# Fitting an antibody to an arginine-rimmed site on a condensation domain-containing protein

This site asks a binder to cover nonpolar surface while accommodating the charges around it. The target, a condensation domain-containing protein from Streptomyces, presents leucine, alanine, isoleucine and tyrosine across a helix and neighboring strands, bordered by arginines and an acidic loop. The binder is an antibody Fv. All structures here are computed, and every reported effect reflects a model's assessment of the interface, not a measurement.

Target sequence: MDGLDQLARHDVVHAALGMHPDGITGLSSSLFSLAIRPAEPSRLHLTVAREALAAARSPLWKSSTRRIVDLPSELPCYLVAGTISVPGIEQPLFQAKVTTAHADGLHFLVLDLTSAALQYLDSYTEIIEAITHTISFSDPEPKPAPPGPPATSRILEVLQ

Starting design: VH: QVQLVQSGAEVKKPGASVKVSCKASGYTFTSGAIHWVRQAPGQGLEWMGWISRYGSSTNYTQMFQGRVTMTRDTSISTAYMEVSRLRSDDTAVYYCARRSSDEEDFFGFLVWGKGTTVTVSS VL: QSALTQPPSASGSPGQSVTISCTGTSSDVEDLGFVSWYQQHPGKAPKLMIYEDDERPSGVPDRFSGSKSGNTASLTVSGLQAEDEADYYCSSLAGFYTQVFGGGTKLTVL

Predicted structure:
Amino acid sequence: MDGLDQLARHDVVHAALGMHPDGITGLSSSLFSLAIRPAEPSRLHLTVAREALAAARSPLWKSSTRRIVDLPSELPCYLVAGTISVPGIEQPLFQAKVTTAHADGLHFLVLDLTSAALQYLDSYTEIIEAITHTISFSDPEPKPAPPGPPATSRILEVLQ
Amino acid sequence: QVQLVQSGAEVKKPGASVKVSCKASGYTFTSGAIHWVRQAPGQGLEWMGWISRYGSSTNYTQMFQGRVTMTRDTSISTAYMEVSRLRSDDTAVYYCARRSSDEEDFFGFLVWGKGTTVTVSS
Amino acid sequence: QSALTQPPSASGSPGQSVTISCTGTSSDVEDLGFVSWYQQHPGKAPKLMIYEDDERPSGVPDRFSGSKSGNTASLTVSGLQAEDEADYYCSSLAGFYTQVFGGGTKLTVL
Repeated sequence: MDGLDQLARHDVVHAALGMHPDGITGLSSSLFSLAIRPAEPSRLHLTVAREALAAARSPLWKSSTRRIVDLPSELPCYLVAGTISVPGIEQPLFQAKVTTAHADGLHFLVLDLTSAALQYLDSYTEIIEAITHTISFSDPEPKPAPPGPPATSRILEVLQ
Repeated sequence: QVQLVQSGAEVKKPGASVKVSCKASGYTFTSGAIHWVRQAPGQGLEWMGWISRYGSSTNYTQMFQGRVTMTRDTSISTAYMEVSRLRSDDTAVYYCARRSSDEEDFFGFLVWGKGTTVTVSS
Repeated sequence: QSALTQPPSASGSPGQSVTISCTGTSSDVEDLGFVSWYQQHPGKAPKLMIYEDDERPSGVPDRFSGSKSGNTASLTVSGLQAEDEADYYCSSLAGFYTQVFGGGTKLTVL
């Protein structure tokens, strides 16, 4: 299956793959994605809340925490983070998802950071929050996913 | 443990203003939005509005636009709600409320003040 | 106010079950968003009984249960006890921080 085709089918406008040192296995991978989806302007905040709760209630979670992220813009922003079990993958994965309103009042954003590097769980949560703050300040031009080794983190380096 | 402590009962005449305080206490308290809900005698709960964590943003129901002001002093963990141009139908118990910070329940008001009775009589 | 409709009263005998409904209108709320339920005894602040449609806070007995189907939420109180006599309010999300309350239901234990 082509990972780029799946990302495109979910309105993903940015994706990045990171490879990092993992003190247990020696090397791990992470995937960051940003999706931008339309919403009815009069229902934008309700739509964000509904999407966030749907993400929080996914049956894939083995454990998760939920948090409202307090943005300077005061736009709605929800974080769900924890470990997931994906059918067909024996190793549990870390996932952090942010659902937030776009400042344009017409779209909502979904940020996803998924990683096999469980030892970096707190660091990844901080990274996705920082990206979220940057997007909210800088209008809708999202930043790339957090790096592992910077020289090897390219979306075009994902297998074709 | 977070508690919300409200100021005492007030008696006002029509046309006056009232300012109710709501102080958060508890050393594990993390800042969050404060919501205000009122209840007229024998009637139901009515959401009035909220003030954001640092007080930079407020949202009021249309019925209170131009008559209500919500403010916050983070240095003493206190929120305020002021209603101006009081009418007799503003007689009510005024509650402050917030969400729990543990488990971060998205949409329930777990913590309530005990309420402040405001009586507007001519 | 009236975006959520509750029956003004409900009653049951001790040990029975009572269900209180909460219905949104299509003109004000297209779907109910994350319903919560509050119990209020006279002279007391409201107490959260159900949040996120069907979750109970710690310390709330499991005889209180919530459900939602379409534009109608329900609170069911099973094994009715005298202390359950109170007013019950539903609330729904109308925006990120915006809430609406139902008109309330007075539950009487016969």

Numbering is sequential along each chain and follows no antibody scheme. Each design is compared with the parent, meaning the best design so far.

## Heavy-chain Arg53→Thr

Swapping in heavy-chain Arg53→Thr is predicted to leave the antibody a weaker binder. In the parent, this CDR-H2 arginine forms a salt bridge with target Asp70. Threonine is short and neutral, so losing that pairing is a likely cause, although the variant cannot be placed reliably. The arginine stays.

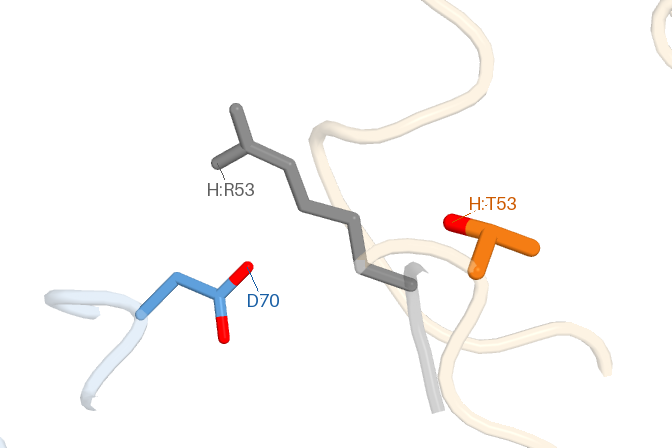
Heavy-chain Arg53→Thr is overlaid on the parent's pose near target Asp70, with the old side chain gray, the new one orange and the target's residues blue. Here and below, any dashes link polar atoms that lie close in one sampled model; the text goes by what most predictions agree on, which may be fewer bonds.

## Light-chain Leu93→Tyr

In the light-chain Leu93→Tyr variant, the modelled hold on the target is essentially unchanged. The CDR-L3 leucine rests against target Leu46, and tyrosine also reaches target Ala49. The pose shifts, with light-chain Phe96 gaining a backbone hydrogen bond to target His45 but losing contact with target Pro76. These changes may cancel, and the edit is not kept.

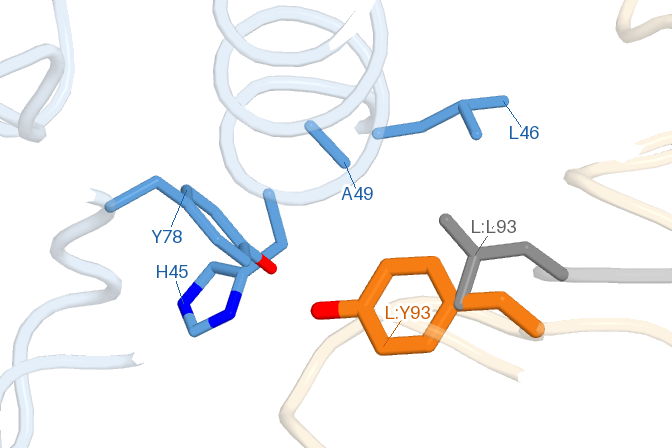
Light-chain Leu93→Tyr is shown with target His45, Leu46, Ala49 and Tyr78.

## Light-chain Val29→Ile

For light-chain Val29→Ile, predicted binding is about steady. This CDR-L1 valine only grazes target Arg43, so a slightly larger hydrocarbon may matter little. The variant's pose is too uncertain to confirm that, and the parent stands.

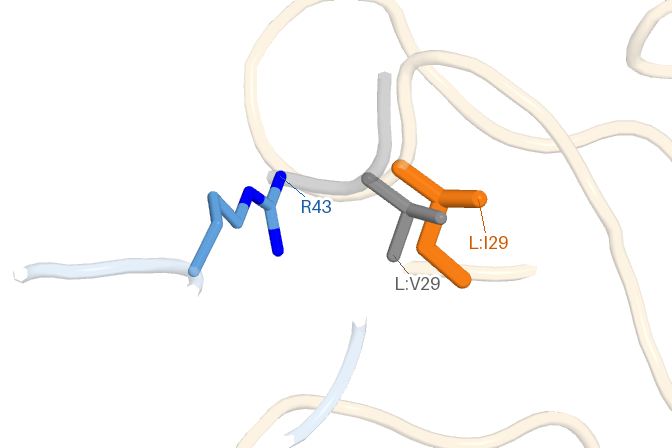
Light-chain Val29→Ile is superimposed on the parent's pose beside target Arg43.

## Heavy-chain Glu103→Leu and Phe106→Leu, light-chain Leu32→Trp

The binder bearing heavy-chain Glu103→Leu and Phe106→Leu with light-chain Leu32→Trp is expected to stick less well than the parent. In the parent's CDR-H3, the glutamate brushes target Arg66, while the phenylalanine lies against target Ala52, Arg66 and Tyr78. The CDR-L1 leucine makes a backbone hydrogen bond to target Arg50. Lost charge, lost aromatic surface or added bulk could each contribute, but the edits are not separated and the new pose is unresolved. All are dropped.

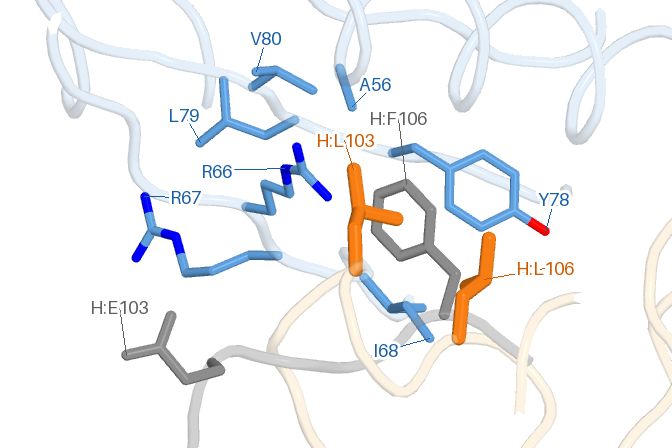
Heavy-chain Phe106→Leu and Glu103→Leu appear with target residues including Arg66, Arg67, Ile68 and Tyr78.

## Heavy-chain Arg53→Lys, light-chain Leu93→Phe and Phe96→Ala

For the variant with heavy-chain Arg53→Lys and light-chain Leu93→Phe and Phe96→Ala, computed affinity declines. In the parent, light-chain Phe96 in CDR-L3 spans target His45, Ile68, Pro76 and Tyr78, a surface alanine could hardly cover. However, the other edits may disturb the salt bridge to target Asp70 and the packing against target Leu46. No dependable pose emerges, the cause remains open, and the parent is retained.

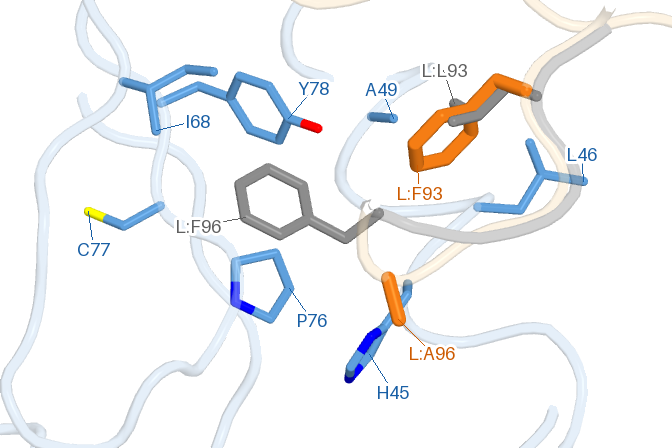
Light-chain Phe96→Ala and Leu93→Phe are laid onto the parent's pose near target His45, Leu46, Ile68, Pro76 and Tyr78.

## Heavy-chain Arg53→Leu, light-chain Phe96→Asp and Tyr97→Phe

Introducing heavy-chain Arg53→Leu with light-chain Phe96→Asp and Tyr97→Phe gives a weaker predicted binder. Leucine cannot form the salt bridge to target Asp70, and aspartate puts a charge where a ring covered largely nonpolar surface. Light-chain Tyr97, which loses its hydroxyl, has only marginal contact with target Ile68 in the parent. The first two edits look more costly, but that is an inference without a trustworthy pose. None is kept.

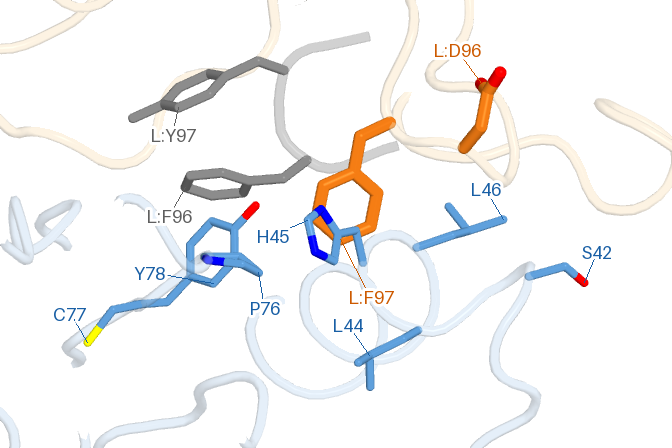
Light-chain Tyr97→Phe and Phe96→Asp are overlaid on the parent's pose near target His45, Leu46, Pro76 and Tyr78.

## Light-chain Phe34→Ser

With light-chain Phe34→Ser, the modelled hold on the target is weaker. The CDR-L1 phenylalanine covers Ala49, Arg50 and Leu53 on the target helix. Small, polar serine probably leaves that patch poorly covered, though its own placement is uncertain. The edit is discarded.

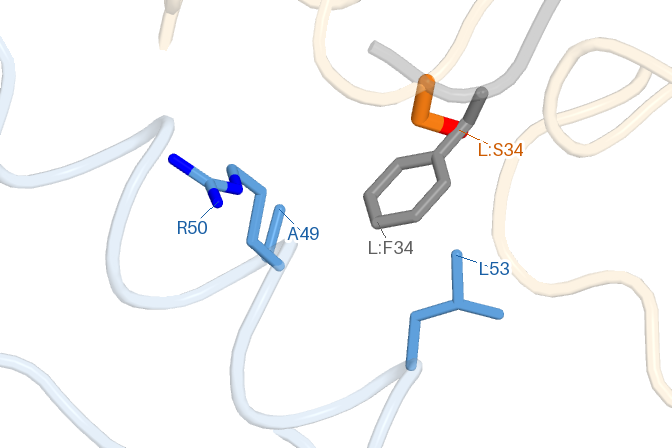
Light-chain Phe34→Ser is shown with target Ala49, Arg50 and Leu53.

## Heavy-chain Ser56→Arg

For heavy-chain Ser56→Arg, computed binding stays roughly level. The CDR-H2 serine skims target Glu74, whereas arginine skims target Pro72. No salt bridge to the acidic loop appears, which may explain why the added charge brings no clear benefit. The serine remains.

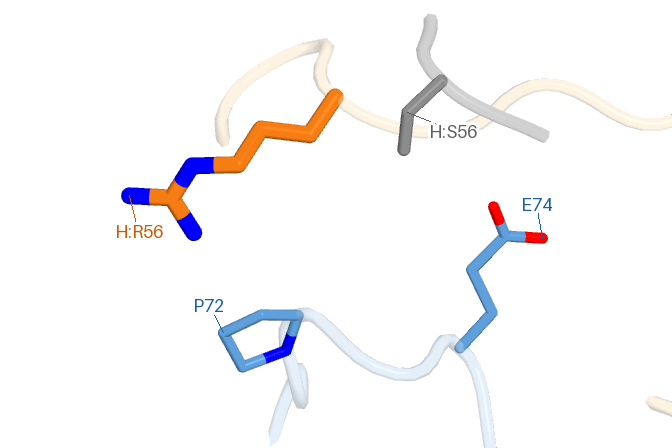
Heavy-chain Ser56→Arg appears beside target Pro72 and Glu74.

## Heavy-chain Phe107→Tyr

The binder bearing heavy-chain Phe107→Tyr is predicted to stick worse than the parent. This CDR-H3 ring sits against target Ala49 and Tyr78. Tyrosine adds only a hydroxyl, which might crowd the contact or be buried without a hydrogen-bond partner. The variant's geometry is too doubtful to tell, and phenylalanine stays.

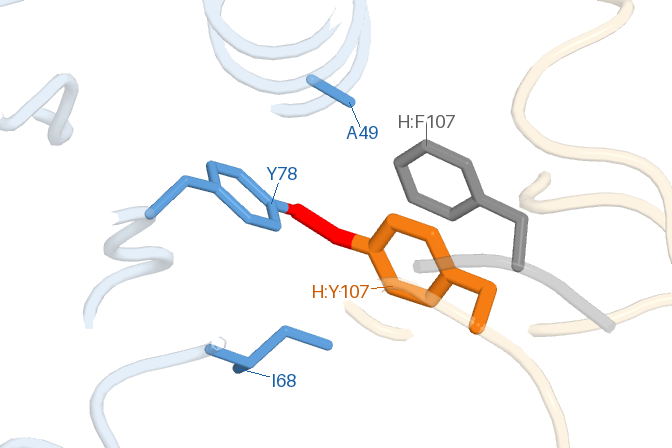
Heavy-chain Phe107→Tyr is shown with target Ala49, Ile68 and Tyr78.

## Heavy-chain Phe106→Tyr, light-chain Leu32→His and Gly95→Ala

For the design combining heavy-chain Phe106→Tyr with light-chain Leu32→His and Gly95→Ala, expected affinity falls. The edits add a hydroxyl to the ring beside target Ala52, Arg66 and Tyr78, replace a residue with a backbone hydrogen bond to target Arg50, and enlarge a CDR-L3 glycine that brushes target His45. Altered packing or loop shape could be responsible, but there is no reliable pose to consult. The parent is unchanged.

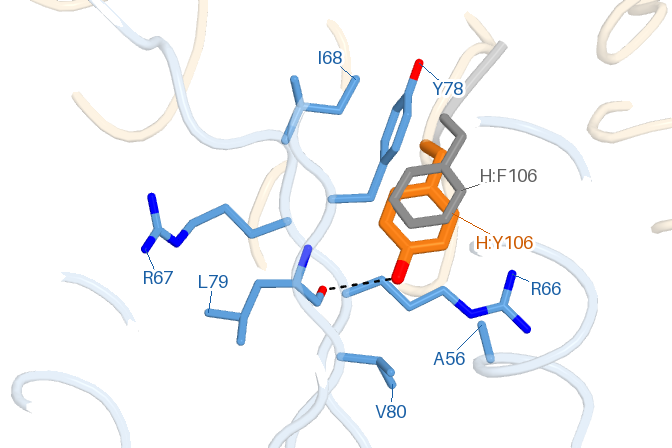
Heavy-chain Phe106→Tyr appears among target residues including Ala56, Arg66, Ile68 and Tyr78.

## Light-chain Gly33→Arg, Glu55→Ile and Gly95→Tyr

Swapping in light-chain Gly33→Arg, Glu55→Ile and Gly95→Tyr is expected to weaken the binder. The parent's contacts here are all faint: light-chain Gly33 with target Leu46 and Arg50, light-chain Glu55 with target Arg57, and light-chain Gly95 with target His45. Adding positive charge and removing negative charge near arginines is plausibly unfavorable, and tyrosine may not fit. The new arrangement is undetermined, and the set is dropped.

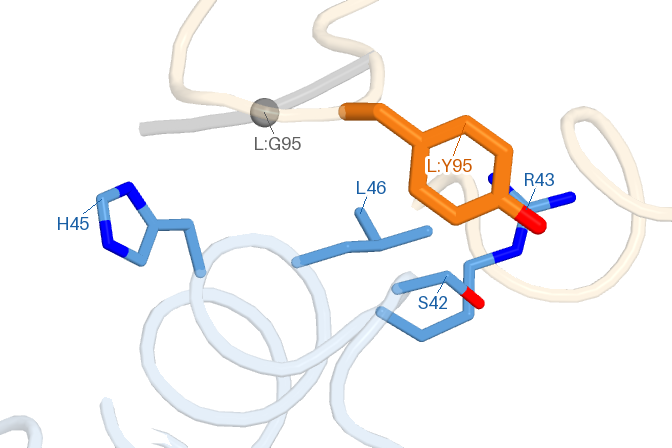
Light-chain Gly95→Tyr is superimposed on the parent's pose with target Ser42, Arg43, His45 and Leu46.

## Heavy-chain Ser57→Ala and Phe106→Asn, light-chain Gly95→Ala

In the variant with heavy-chain Ser57→Ala and Phe106→Asn plus light-chain Gly95→Ala, the computed hold is weaker. The serine loses its hydroxyl beside target Glu74, the ring against target Ala52, Arg66 and Tyr78 becomes a small amide, and the glycine near target His45 loses flexibility. Any of these could matter, and the model settles on no convincing pose. None carries forward.

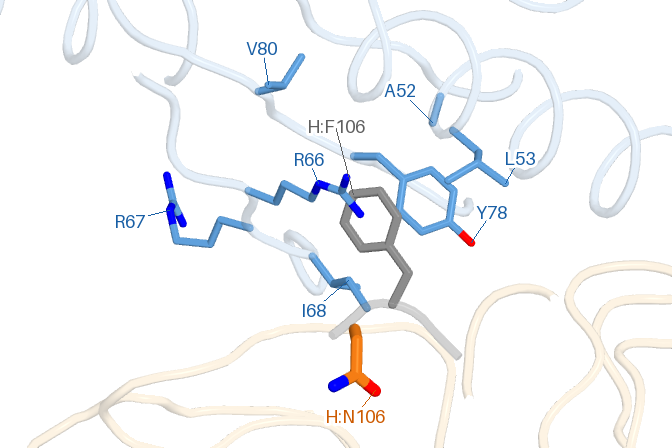
Heavy-chain Phe106→Asn is shown with target residues including Ala52, Leu53, Arg66 and Tyr78.

## Heavy-chain Ser56→Arg, light-chain Asp28→Glu and Glu52→Arg

For heavy-chain Ser56→Arg with light-chain Asp28→Glu and Glu52→Arg, predicted binding is lower. In the parent, light-chain Glu52 in CDR-L2 forms salt bridges with target Arg57 and Arg66, so charge reversal could turn attraction into repulsion. The heavy-chain edit is about neutral alone, but light-chain Asp28 has a backbone hydrogen bond to target Arg43, and its replacement may contribute. The variant's contacts cannot be established, and the starting design remains the parent.

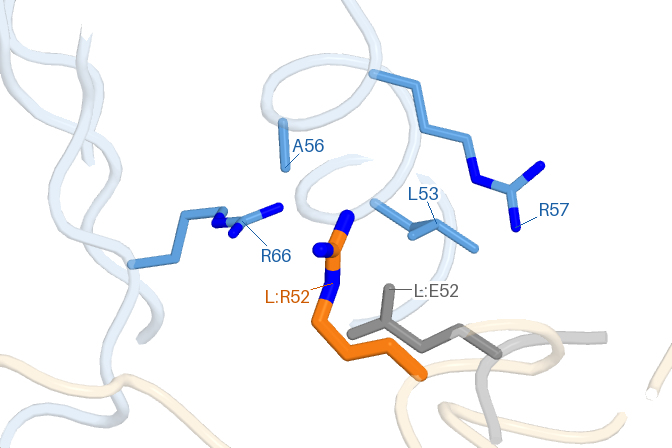
Light-chain Glu52→Arg appears with target Leu53, Ala56, Arg57 and Arg66.

## Light-chain Gly33→Glu

The binder bearing light-chain Gly33→Glu is predicted to stick better than the parent. The CDR-L1 glycine scarcely reaches target Leu46 and Arg50. Glutamate forms salt bridges with target Arg43 and Arg50 and rests against target Leu46. A carboxylate on a short hydrocarbon stem seems to suit both the charged and nonpolar surroundings. This also fits the poorer result with arginine here, although that design carries other edits. This design becomes the parent.

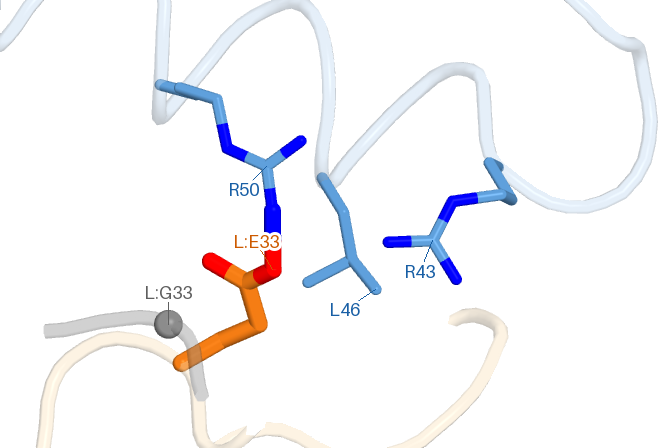
Light-chain Gly33→Glu is shown with target Arg43, Leu46 and Arg50.

## Heavy-chain Ser31→Asn, Glu104→Asn and Phe106→His

For the heavy-chain Ser31→Asn, Glu104→Asn and Phe106→His variant, computed affinity improves. Heavy-chain Asn104 hydrogen-bonds to the backbone of target Arg66, a residue the glutamate only brushed. An amide can both donate and accept hydrogen bonds, which suits exposed strand backbone. Heavy-chain Phe106 has no persistent contact in this parent, unlike in the starting design, and histidine lightly meets target Arg66. In CDR-H1, heavy-chain Asn31 gives up serine's faint contact with target Asp70.

Elsewhere, heavy-chain Ser57 gains a hydrogen bond to target Glu74, heavy-chain Asp105 gains a backbone hydrogen bond to target Tyr78, and light-chain Phe96 reaches target Val48. The loops may be seating better overall, but no single edit can take the credit. All three pass into the new parent.

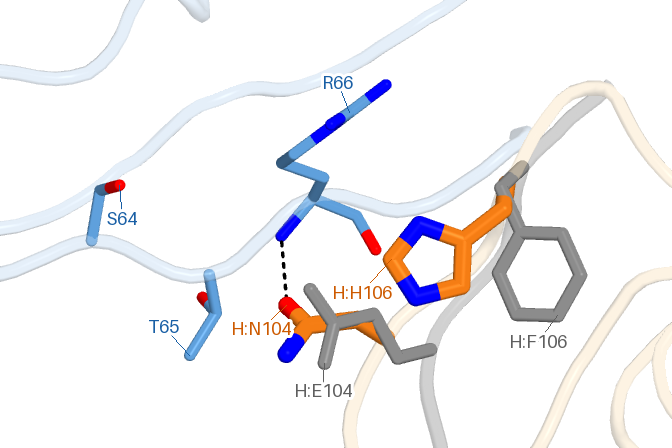
Heavy-chain Phe106→His and Glu104→Asn appear beside target Ser64, Thr65 and Arg66.

## Light-chain Phe34→Ile

Swapping in light-chain Phe34→Ile is predicted to make the antibody a stronger binder. Isoleucine keeps the ring's contacts with target Ala49 and Leu53 but no longer covers target Arg50. Given the weaker prediction for serine, the position appears to need nonpolar bulk without needing a ring. The smaller side chain might leave target Arg50 more room to pair with light-chain Glu33, but the contacts alone do not explain the gain. The edit is kept.

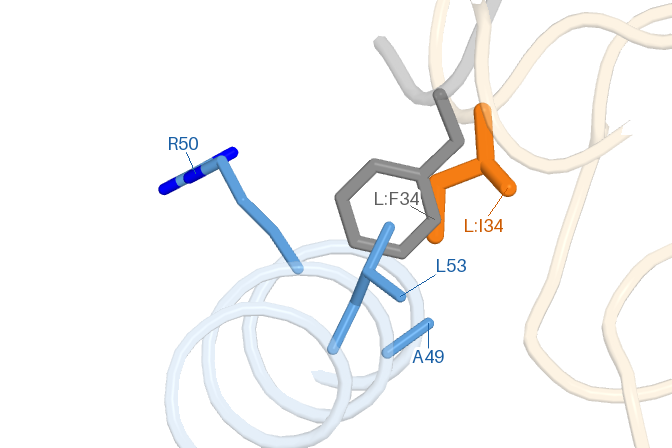
Light-chain Phe34→Ile is shown with target Ala49, Arg50 and Leu53.

## The combined edits

The best design carries light-chain Gly33→Glu and Phe34→Ile with heavy-chain Ser31→Asn, Glu104→Asn and Phe106→His. Its predicted binding is far better than the starting design's, and its interface is modelled with confidence.

Final design: VH: QVQLVQSGAEVKKPGASVKVSCKASGYTFTNGAIHWVRQAPGQGLEWMGWISRYGSSTNYTQMFQGRVTMTRDTSISTAYMEVSRLRSDDTAVYYCARRSSDENDHFGFLVWGKGTTVTVSS VL: QSALTQPPSASGSPGQSVTISCTGTSSDVEDLEIVSWYQQHPGKAPKLMIYEDDERPSGVPDRFSGSKSGNTASLTVSGLQAEDEADYYCSSLAGFYTQVFGGGTKLTVL

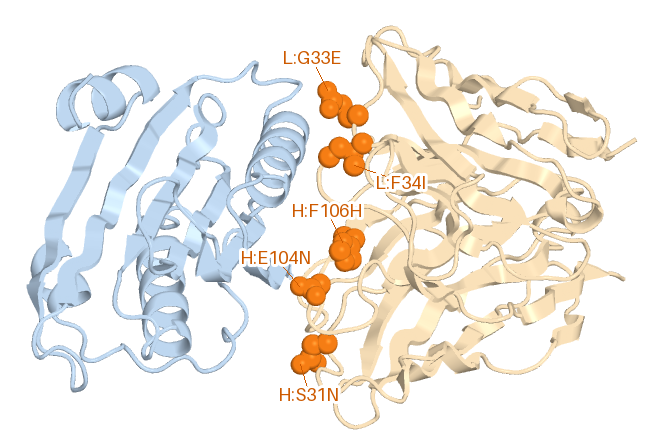
The whole final complex shows the target in pale blue, the binder in pale orange and side chains that differ from the start as orange spheres.

The predictions favor acidic side chains facing the target's arginines. Light-chain Glu33 pairs with target Arg43 and Arg50, light-chain Glu52 with target Arg66, and light-chain Asp54 and Glu55 with target Arg57. At the acidic loop, they favor heavy-chain Arg53 opposite target Asp70, despite the like charge of target Arg67 nearby, with heavy-chain Ser57 hydrogen-bonding to target Glu74.

Between these charges, they favor nonpolar cover: light-chain Ile34 on target Ala49 and Leu53, heavy-chain Phe107 on target Ala49 and Tyr78, and light-chain Phe96 across target Val48, Ala49, Ile68, Pro76 and Tyr78. Along the target strand from Arg66 to Ile68, heavy-chain Asn104, Asp105 and His106 supply hydrogen bonds. Support for this polar stretch and for light-chain Phe96 comes only from modelled contacts and combined edits.

The clearest substitutions to avoid, on these predictions, are threonine at heavy-chain position 53, tyrosine at heavy-chain position 107 and serine at light-chain position 34. The combined designs also argue, less directly, against removing the ring of light-chain Phe96 or placing positive charge opposite the target's arginines at light-chain positions 33 and 52.